Reading the interface of a minibinder on a dual OB protein

The binder covered a loop-rich surface of a dual OB-containing domain-containing protein from an unclassified Quinella, where aromatic and other nonpolar side chains lay beside a stretch of glutamates. All structures and effects on binding described here came from computation, not measurement.

Target sequence, possibly one domain of the protein: MKIFKLVILAVSAKHNNFCVAGVDIDSGKWIRPISERAEFEEAVPLEDLKYPDGSHVELLDVVEIKFSDQSADNPIQPENFFYNQKYFWQKVGRVTLQEVIDRRGYDLRDKIFYNNERSIFGADVEKVSTRESLLLLPVENLFIAVEQDKEHKKFFADFEYRGKKYFRFSVGDKAIGKKYETNGAGKYFLKESASVVFSLTNPFSANYQCYKMLAQIF

Starting binder sequence: GYDTEEEFLAALAEVARENGVSFEEVARFLRERGALEESVKRKADRKGVEVAVRYFKYDQRKRRRRQ

Here is the predicted structure of the unmutated complex.
């Protein structure tokens, strides 16, 4: 059993549960803790985001988590490791995002996950020598697009990264959903500059596409 | 990359054998998801076949845990 101290950098919605990602405070490497209980399909239930005192995990908490030695061996998301659900997650501190950036830097790449599109075909993910599914990147001119899909709103992002424009990337950051839940369909300026956690999804069963998601906007 | 379904399936059979998985099962897995047709259309290469087989293995493990 391994123990890591993660800075929590993303908490995004997955049905009734959460996708959680953080960086090891010592190495700066990404870890996506996933549930070993099959009913959660590798998401983290809200009950597992409670500390022993009853409070909940928050962004930028430094959290001590006990892990199984096994990864999921997911070739799309190599950062996935099972946490041991016998143990509470333990809050051991907090940091600022700037402290994270000062210590480990951004994960700058020429392309966000292998190509310049908002998705990538799952069989093409191997185009780089080292696969990855989580990146902390600086973006410019960030807009949120609100779309109405029957009774549900969907949120997408337009932004610039390294001089290139990107359109209609999915947004998984729950705070964005809350911020714009009463807005009509349209495109809204959010920030001139932002730090963003990007996540690459598992392939969707209908089209085998992995989508690029803004999992957290800072 | 592979130009035809036959070329893709031949590569898939080879990689499946190398990874100790059933060619028939992984081919069905990809076909059910439209991934076989899309891989041929996109002229996926051997590395693409390798990723698909590895994801099939991951999916098998995930499904066995649910049972």
């Amino acid at each position: 059993m391994k123990i890591f101290k993660l800075v929590i950098l993303a908490v995004s919605a997955k049905h009734n549960n959460f996708c959680v990602a953080g960086v090891d405070i010592d190495s700066g490497k990404w870890i996506r803790p996933i549930s070993e209980r099959a009913e959660f399909e590798e998401a983290v239930p809200l009950e597992d985001l409670k500390y022993p005192d009853g409070s909940h995990v928050e962004l930028l908490d430094v959290v001590e988590i006990k892990f199984s030695d096994q990864s999921a061996d997911n070739p799309i998301q190599p950062e996935n490791f099972f946490y041991n659900q016998k143990y509470f997650w333990q809050k051991v501190g907090r940091v600022t995002l700037q402290e994270v950036i000062d210590r480990r830097g951004y994960d700058l790449r020429d392309k966000i996950f292998y190509n310049n599109e908002r998705s990538i075909f799952g069989a093409d993910v191997e185009k780089v020598s080292t696969r990855e599914s989580l990146l902390l990147l600086p973006v410019e001119n960030l807009f949120i697009a609100v779309e109405q899909d029957k009774e549900h709103k969907k949120f997408f992002a337009d932004f610039e990264y390294r001089g290139k424009k990107y359109f209609r990337f999915s947004v998984g950051d729950k705070a964005i959903g809350k911020k714009y839940e009463t807005n009509g369909a349209g495109k809204y300026f959010l920030k001139e500059s932002a730090s963003v956690v990007f996540s690459l999804t598992n392939p969707f069963s209908a089209n085998y596409q992995c989508y690029k998601m803004l999992a957290q906007i800072f | 990359g592979y130009d035809t379904e036959e070329e893709f399936l031949a590569a898939l059979a080879e990689v499946a054998r190398e990874n100790g998985v059933s060619f028939e099962e992984v081919a069905r897995f990809l076909r059910e998801r439209g991934a076989l047709e899309e891989s041929v259309k996109r002229k996926a290469d051997r590395k693409g076949v390798e990723v698909a087989v590895r994801y099939f293995k991951y999916d098998q493990r995930k499904r066995r845990r649910r049972q």

The 67-residue binder initially rested its third helix on target F121 and Y208, while its fourth ran from target P75 and I76 to the acidic E41 and E42. Each candidate was compared with the reference, the best design up to that point. Residues belong to the binder unless marked as the target's.

The first candidate, Y55R in helix 4, was predicted to diminish binding. Tyrosine had lain against target P75, I76 and P203, a nonpolar patch probably ill suited to a charge. With arginine, no reliable pose emerged.

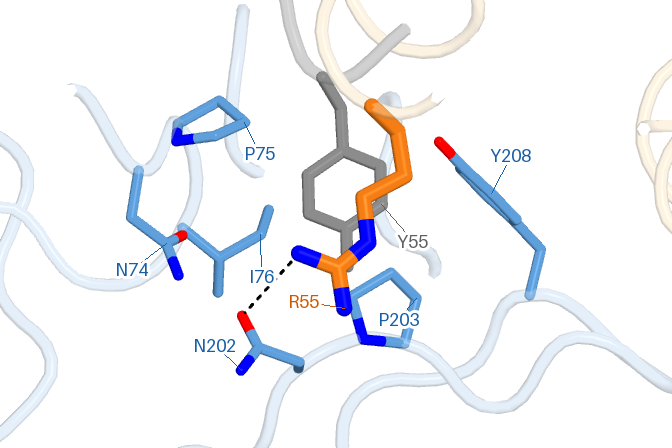
Y55R near target P75, I76 and P203, with the old side chain gray, the new one orange and target residues blue. These views use one predicted model apiece and draw its polar contacts as dashes; the description keeps to bonds found in a majority of the models.

R65Y, near the end of that helix, left predicted binding about the same. Arginine's salt bridge to target E42 and contact with F82 gave way to packing on target E36 and Q70, with a hydrogen bond to the latter. These and other shifts apparently balanced out, and R65 stayed.

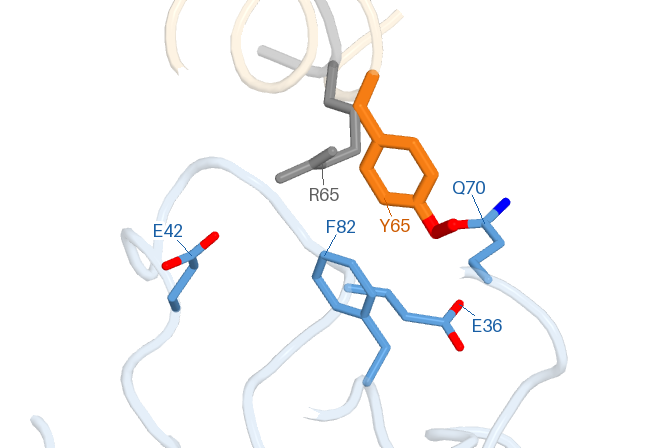
R65Y among target E36, E42, Q70 and F82.

Together, A44Q and R61D were predicted to boost binding greatly. In the loop before helix 4, alanine had made no lasting contact, whereas the longer, polar glutamine reached target A123 and hydrogen-bonded to D124. Aspartate gave up R61's hydrogen bonds to the target backbone at A72 and D73, while F29 and Y55 gained contact with target Y208. Neither change was tested alone, and both entered the reference.

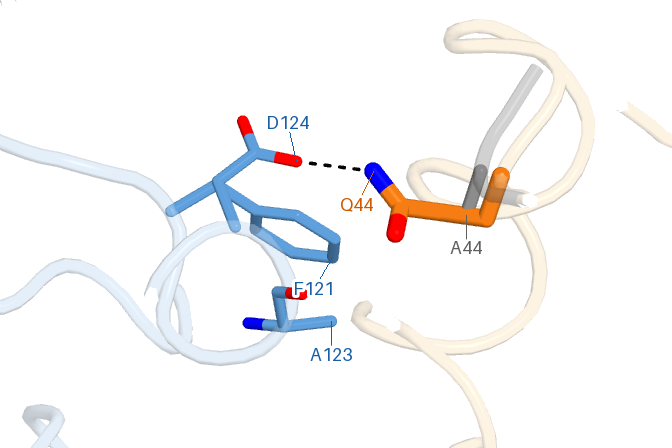
A44Q beside target F121, A123 and D124.

The candidate with D45L and Y58Q was expected to be a much weaker binder. Loop residue D45 had no stable contact, but Y58 in helix 4 had hydrogen-bonded to target E42 and packed on A72 and N74. Losing that ring was a plausible cause, though the pair could not be placed with confidence.

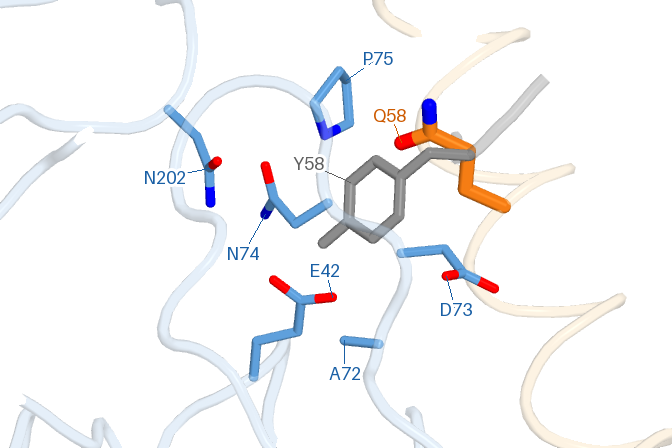
Y58Q near target E42, A72 and N74.

V51L, early in helix 4, was predicted to boost binding. Valine had touched only target E126, while leucine also reached target P75, I76, A123 and V125. One extra carbon seemingly let it fill a largely nonpolar space, and the change was carried forward.

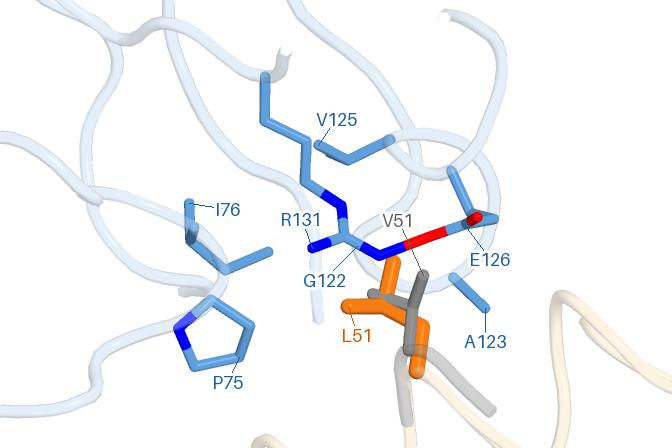
V51L among target P75, I76, A123, V125 and E126.

A weaker binder was expected from K62H in helix 4. Both side chains lay against target E41 and E42, so the contacts alone did not explain the loss. Histidine is mostly neutral, and may have complemented the glutamates less well than lysine.

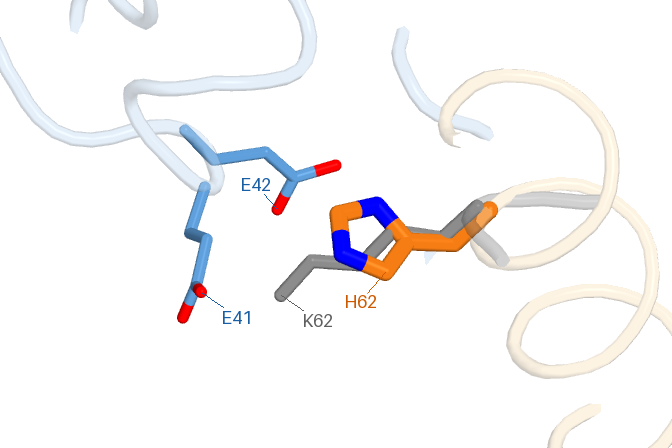
K62H beside target E41 and E42.

Combining E38R with R65K was predicted to diminish binding sharply. E38 in helix 3 had packed on target F121, and R65 had formed a salt bridge with target E42. One change reversed a charge and the other preserved one, but with no dependable pose their effects could not be separated.

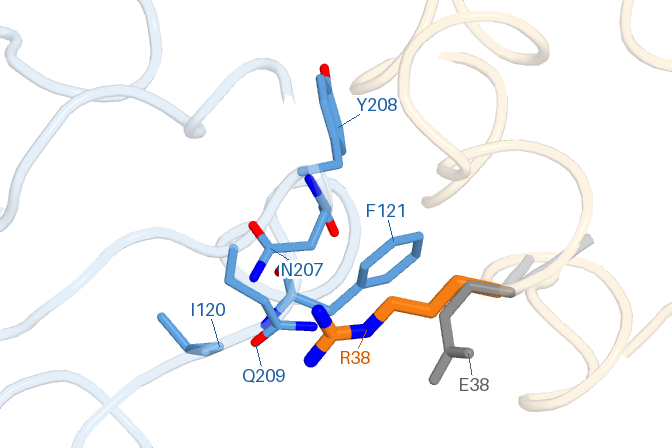
E38R near target F121, laid onto the reference pose.

R42V, also in helix 3, was expected to make a far weaker binder. Arginine had done two jobs, packing on target F121 and pairing with the charge of D124. Short, uncharged valine could hardly do both, which probably explained why no convincing complex was found.

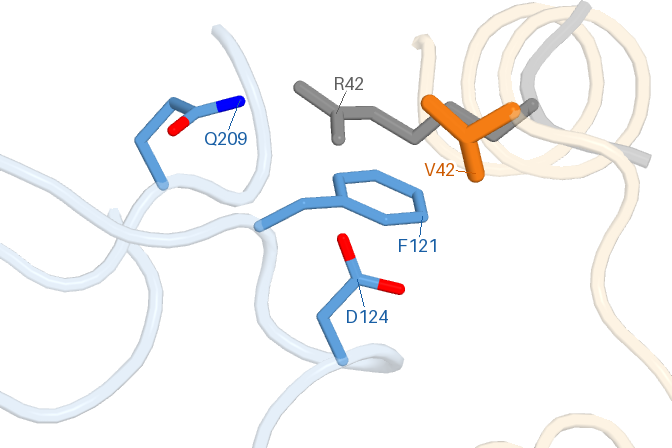
R42V near target F121 and D124, laid onto the reference pose.

For L51A with Y55W, predicted binding fell steeply. L51 and Y55 had shared target P75 and I76, with the tyrosine extending to target N202, P203 and Y208. Shrinking one and enlarging the other may have spoiled their joint fit, though the pose was too uncertain to tell.

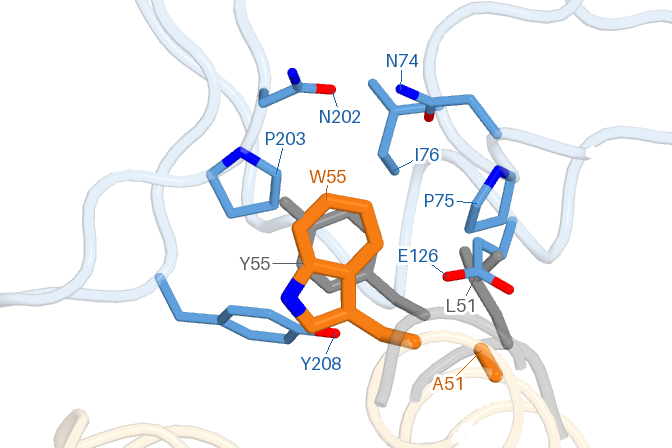
L51A and Y55W near target P75, I76 and P203.

E38D plus Y58F was predicted to diminish binding greatly. Aspartate shortened the side chain that had lain on target F121, and phenylalanine lacked the hydroxyl for a hydrogen bond to target E42. Either small loss could have mattered, and no trustworthy pose was available to distinguish them.

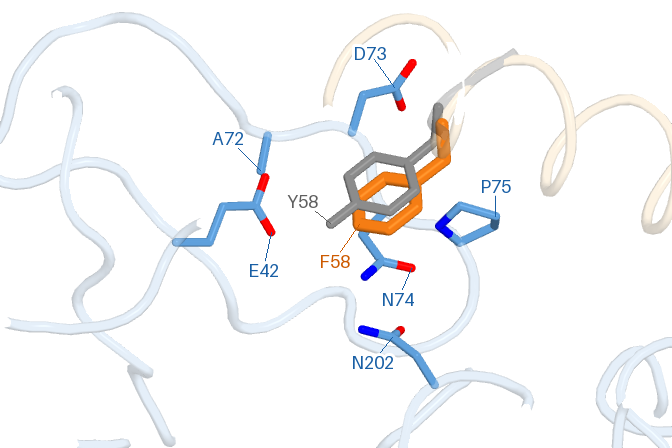
Y58F near target E42 and N74, laid onto the reference pose.

A much weaker binder was expected from R33I with S39V. R33 in helix 2 had packed on target S205 and Y208, and S39 in helix 3 on target F121. The binding mode became uncertain, perhaps because side chains branched near the backbone fitted these helical positions poorly.

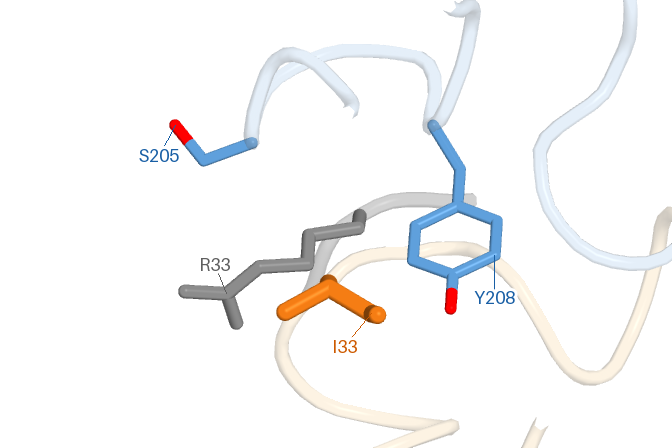
R33I beside target S205 and Y208.

R33Y and Y58R were jointly predicted to diminish binding heavily. The pair disturbed both R33's packing on target S205 and Y208 and Y58's contacts with target E42 and N74. Arginine might have seemed a natural partner for that glutamate, yet no reliable arrangement emerged.

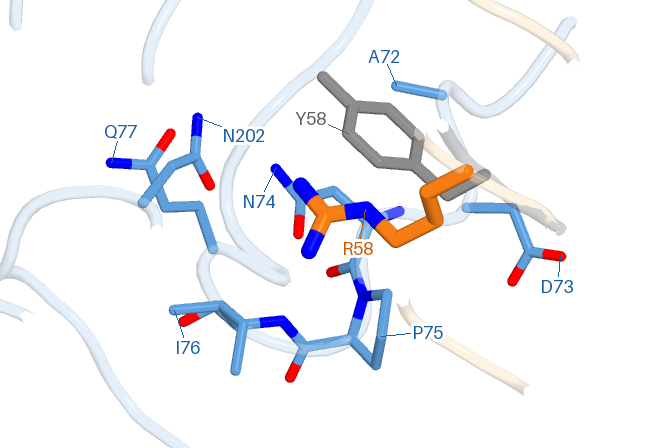
Y58R near target A72, D73 and N74, laid onto the reference pose.

With L51E, the candidate was expected to be a far weaker binder. Leucine had nestled among nonpolar target residues including P75, A123 and V125. Glutamate, which yielded no credible pose, would probably have buried a charge there, close to the like-charged target E126.

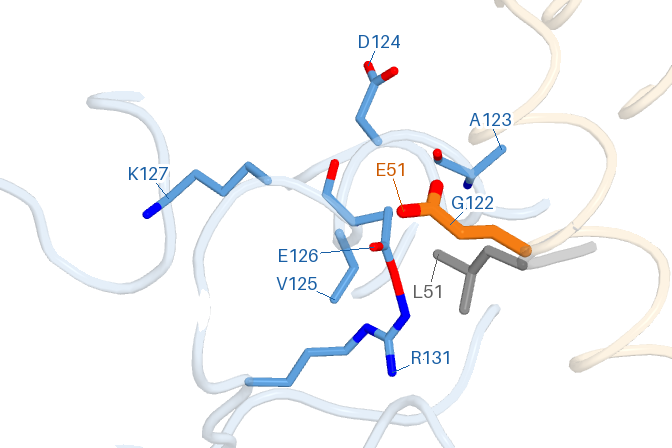
L51E near target A123, V125 and E126, laid onto the reference pose.

E38Y was predicted to diminish binding markedly. Tyrosine touched target F121 as glutamate had, but S39 and R42 lost their packing on that ring. The bulkier side chain seemed to displace its neighbors, so pairing two aromatics brought no modelled advantage.

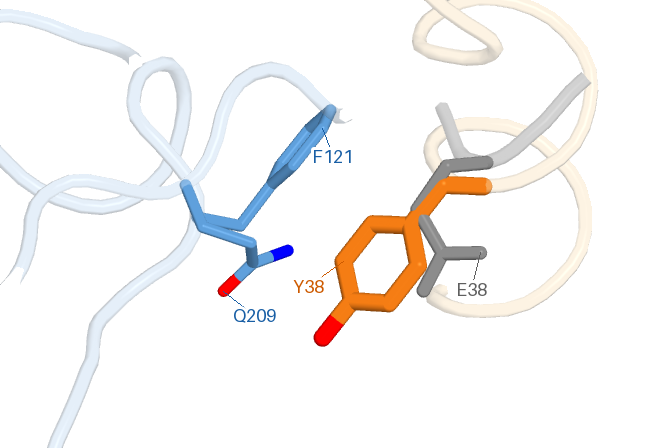
E38Y beside target F121 and Q209.

Y55I was expected to give a much weaker binder. Isoleucine kept target I76, P203 and Y208 but missed P75 and N202, and L51 slipped off target P75 and I76. Hydrophobicity alone was evidently insufficient, and the tyrosine's length and flat ring probably mattered.

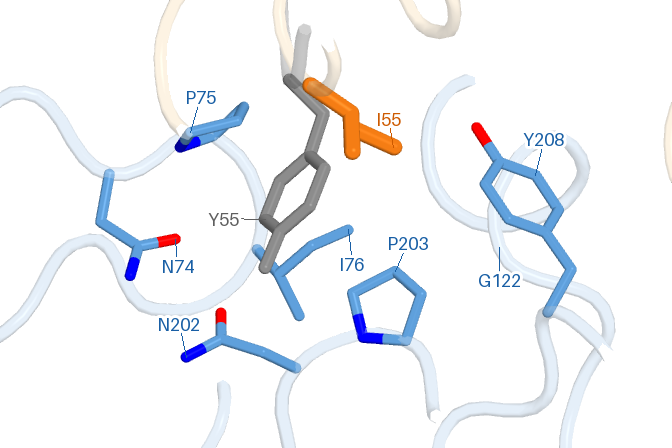
Y55I among target P75, I76, N202, P203 and Y208.

Pairing Y55M with K62H was predicted to diminish binding severely. Flexible methionine replaced the ring on the target's P75 patch, histidine replaced the lysine beside target E41 and E42, and the pose was left unresolved. K62H alone had cost less, suggesting that methionine added to the damage.

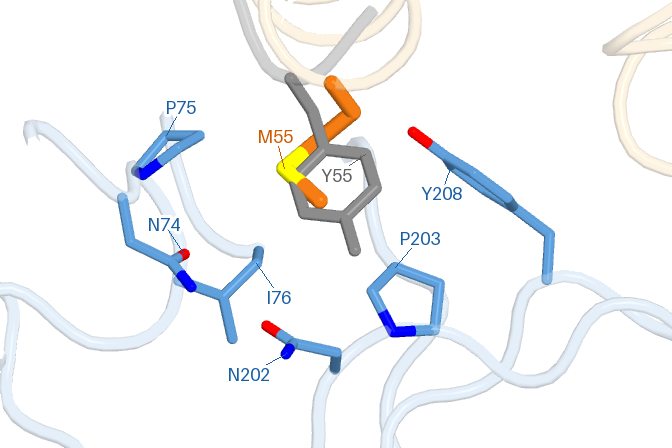
Y55M near target P75, I76, P203 and Y208.

A52L with D61R, both in helix 4, was expected to make a stronger binder. Alanine had only grazed target Y208, whereas leucine packed on both it and target A123. Where aspartate had lacked a partner, the restored arginine formed a salt bridge with target D73 and hydrogen-bonded to its backbone. Y58 also regained target A72. Packing and charge pairing could both have helped, and the two changes joined the reference.

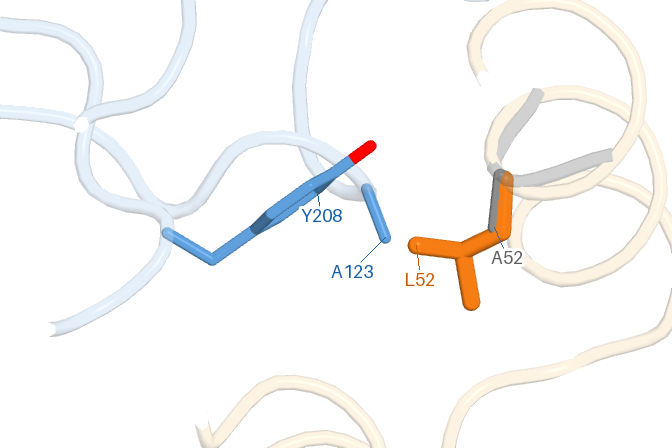
A52L beside target A123 and Y208.

R33K with L51W was predicted to diminish binding greatly. Lysine kept target Y208 and gained hydrogen bonds to the target backbone, but lost target S205. Tryptophan, perhaps too large, left leucine's place on target P75, A123 and V125 for E126 and R131. F29, A35 and Y55 also lost contacts, and neither change could be singled out.

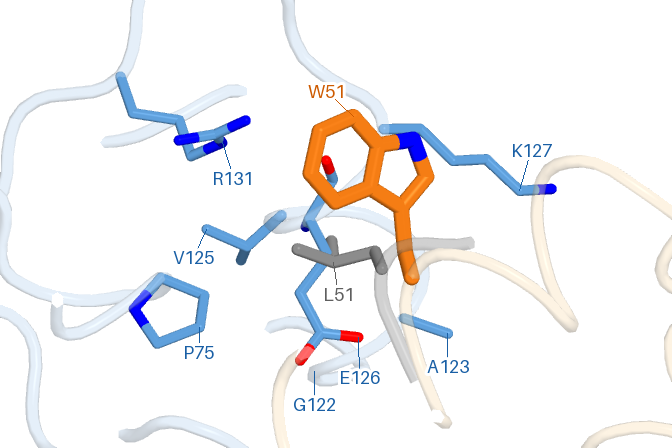
L51W near target P75, V125, E126 and R131.

The best design overall carried A44Q, V51L and A52L, with position 61 back at arginine. It had a confidently modelled interface and was expected to be a far stronger binder than the starting design.

Final binder sequence: GYDTEEEFLAALAEVARENGVSFEEVARFLRERGALEESVKRKQDRKGVELLVRYFKYDQRKRRRRQ

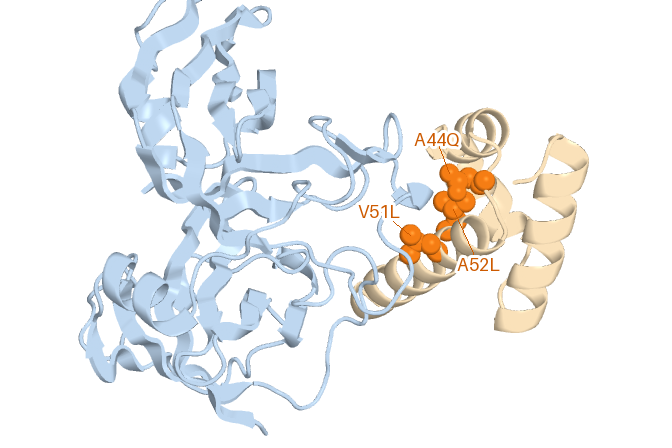
The final complex, with the target pale blue, the binder pale orange and side chains that differ from the start as orange spheres.

For this target, the predictions favored a closely fitted nonpolar center: leucine at 51 against target P75, A123 and V125, and tyrosine at 55 spanning target P75, I76, P203 and Y208. Around target F121 and D124, they favored keeping E38 and the long, positive R42. Toward the acidic end they preferred lysine to histidine at 62, while 65 tolerated tyrosine. Glutamine at 44, leucine at 52, arginine at 61 and tyrosine at 58 all made plausible contacts, though their support came only from paired changes. The predictions argued against a charge at 51 or 55, isoleucine at 55, an aromatic ring at 38 and a short nonpolar side chain at 42.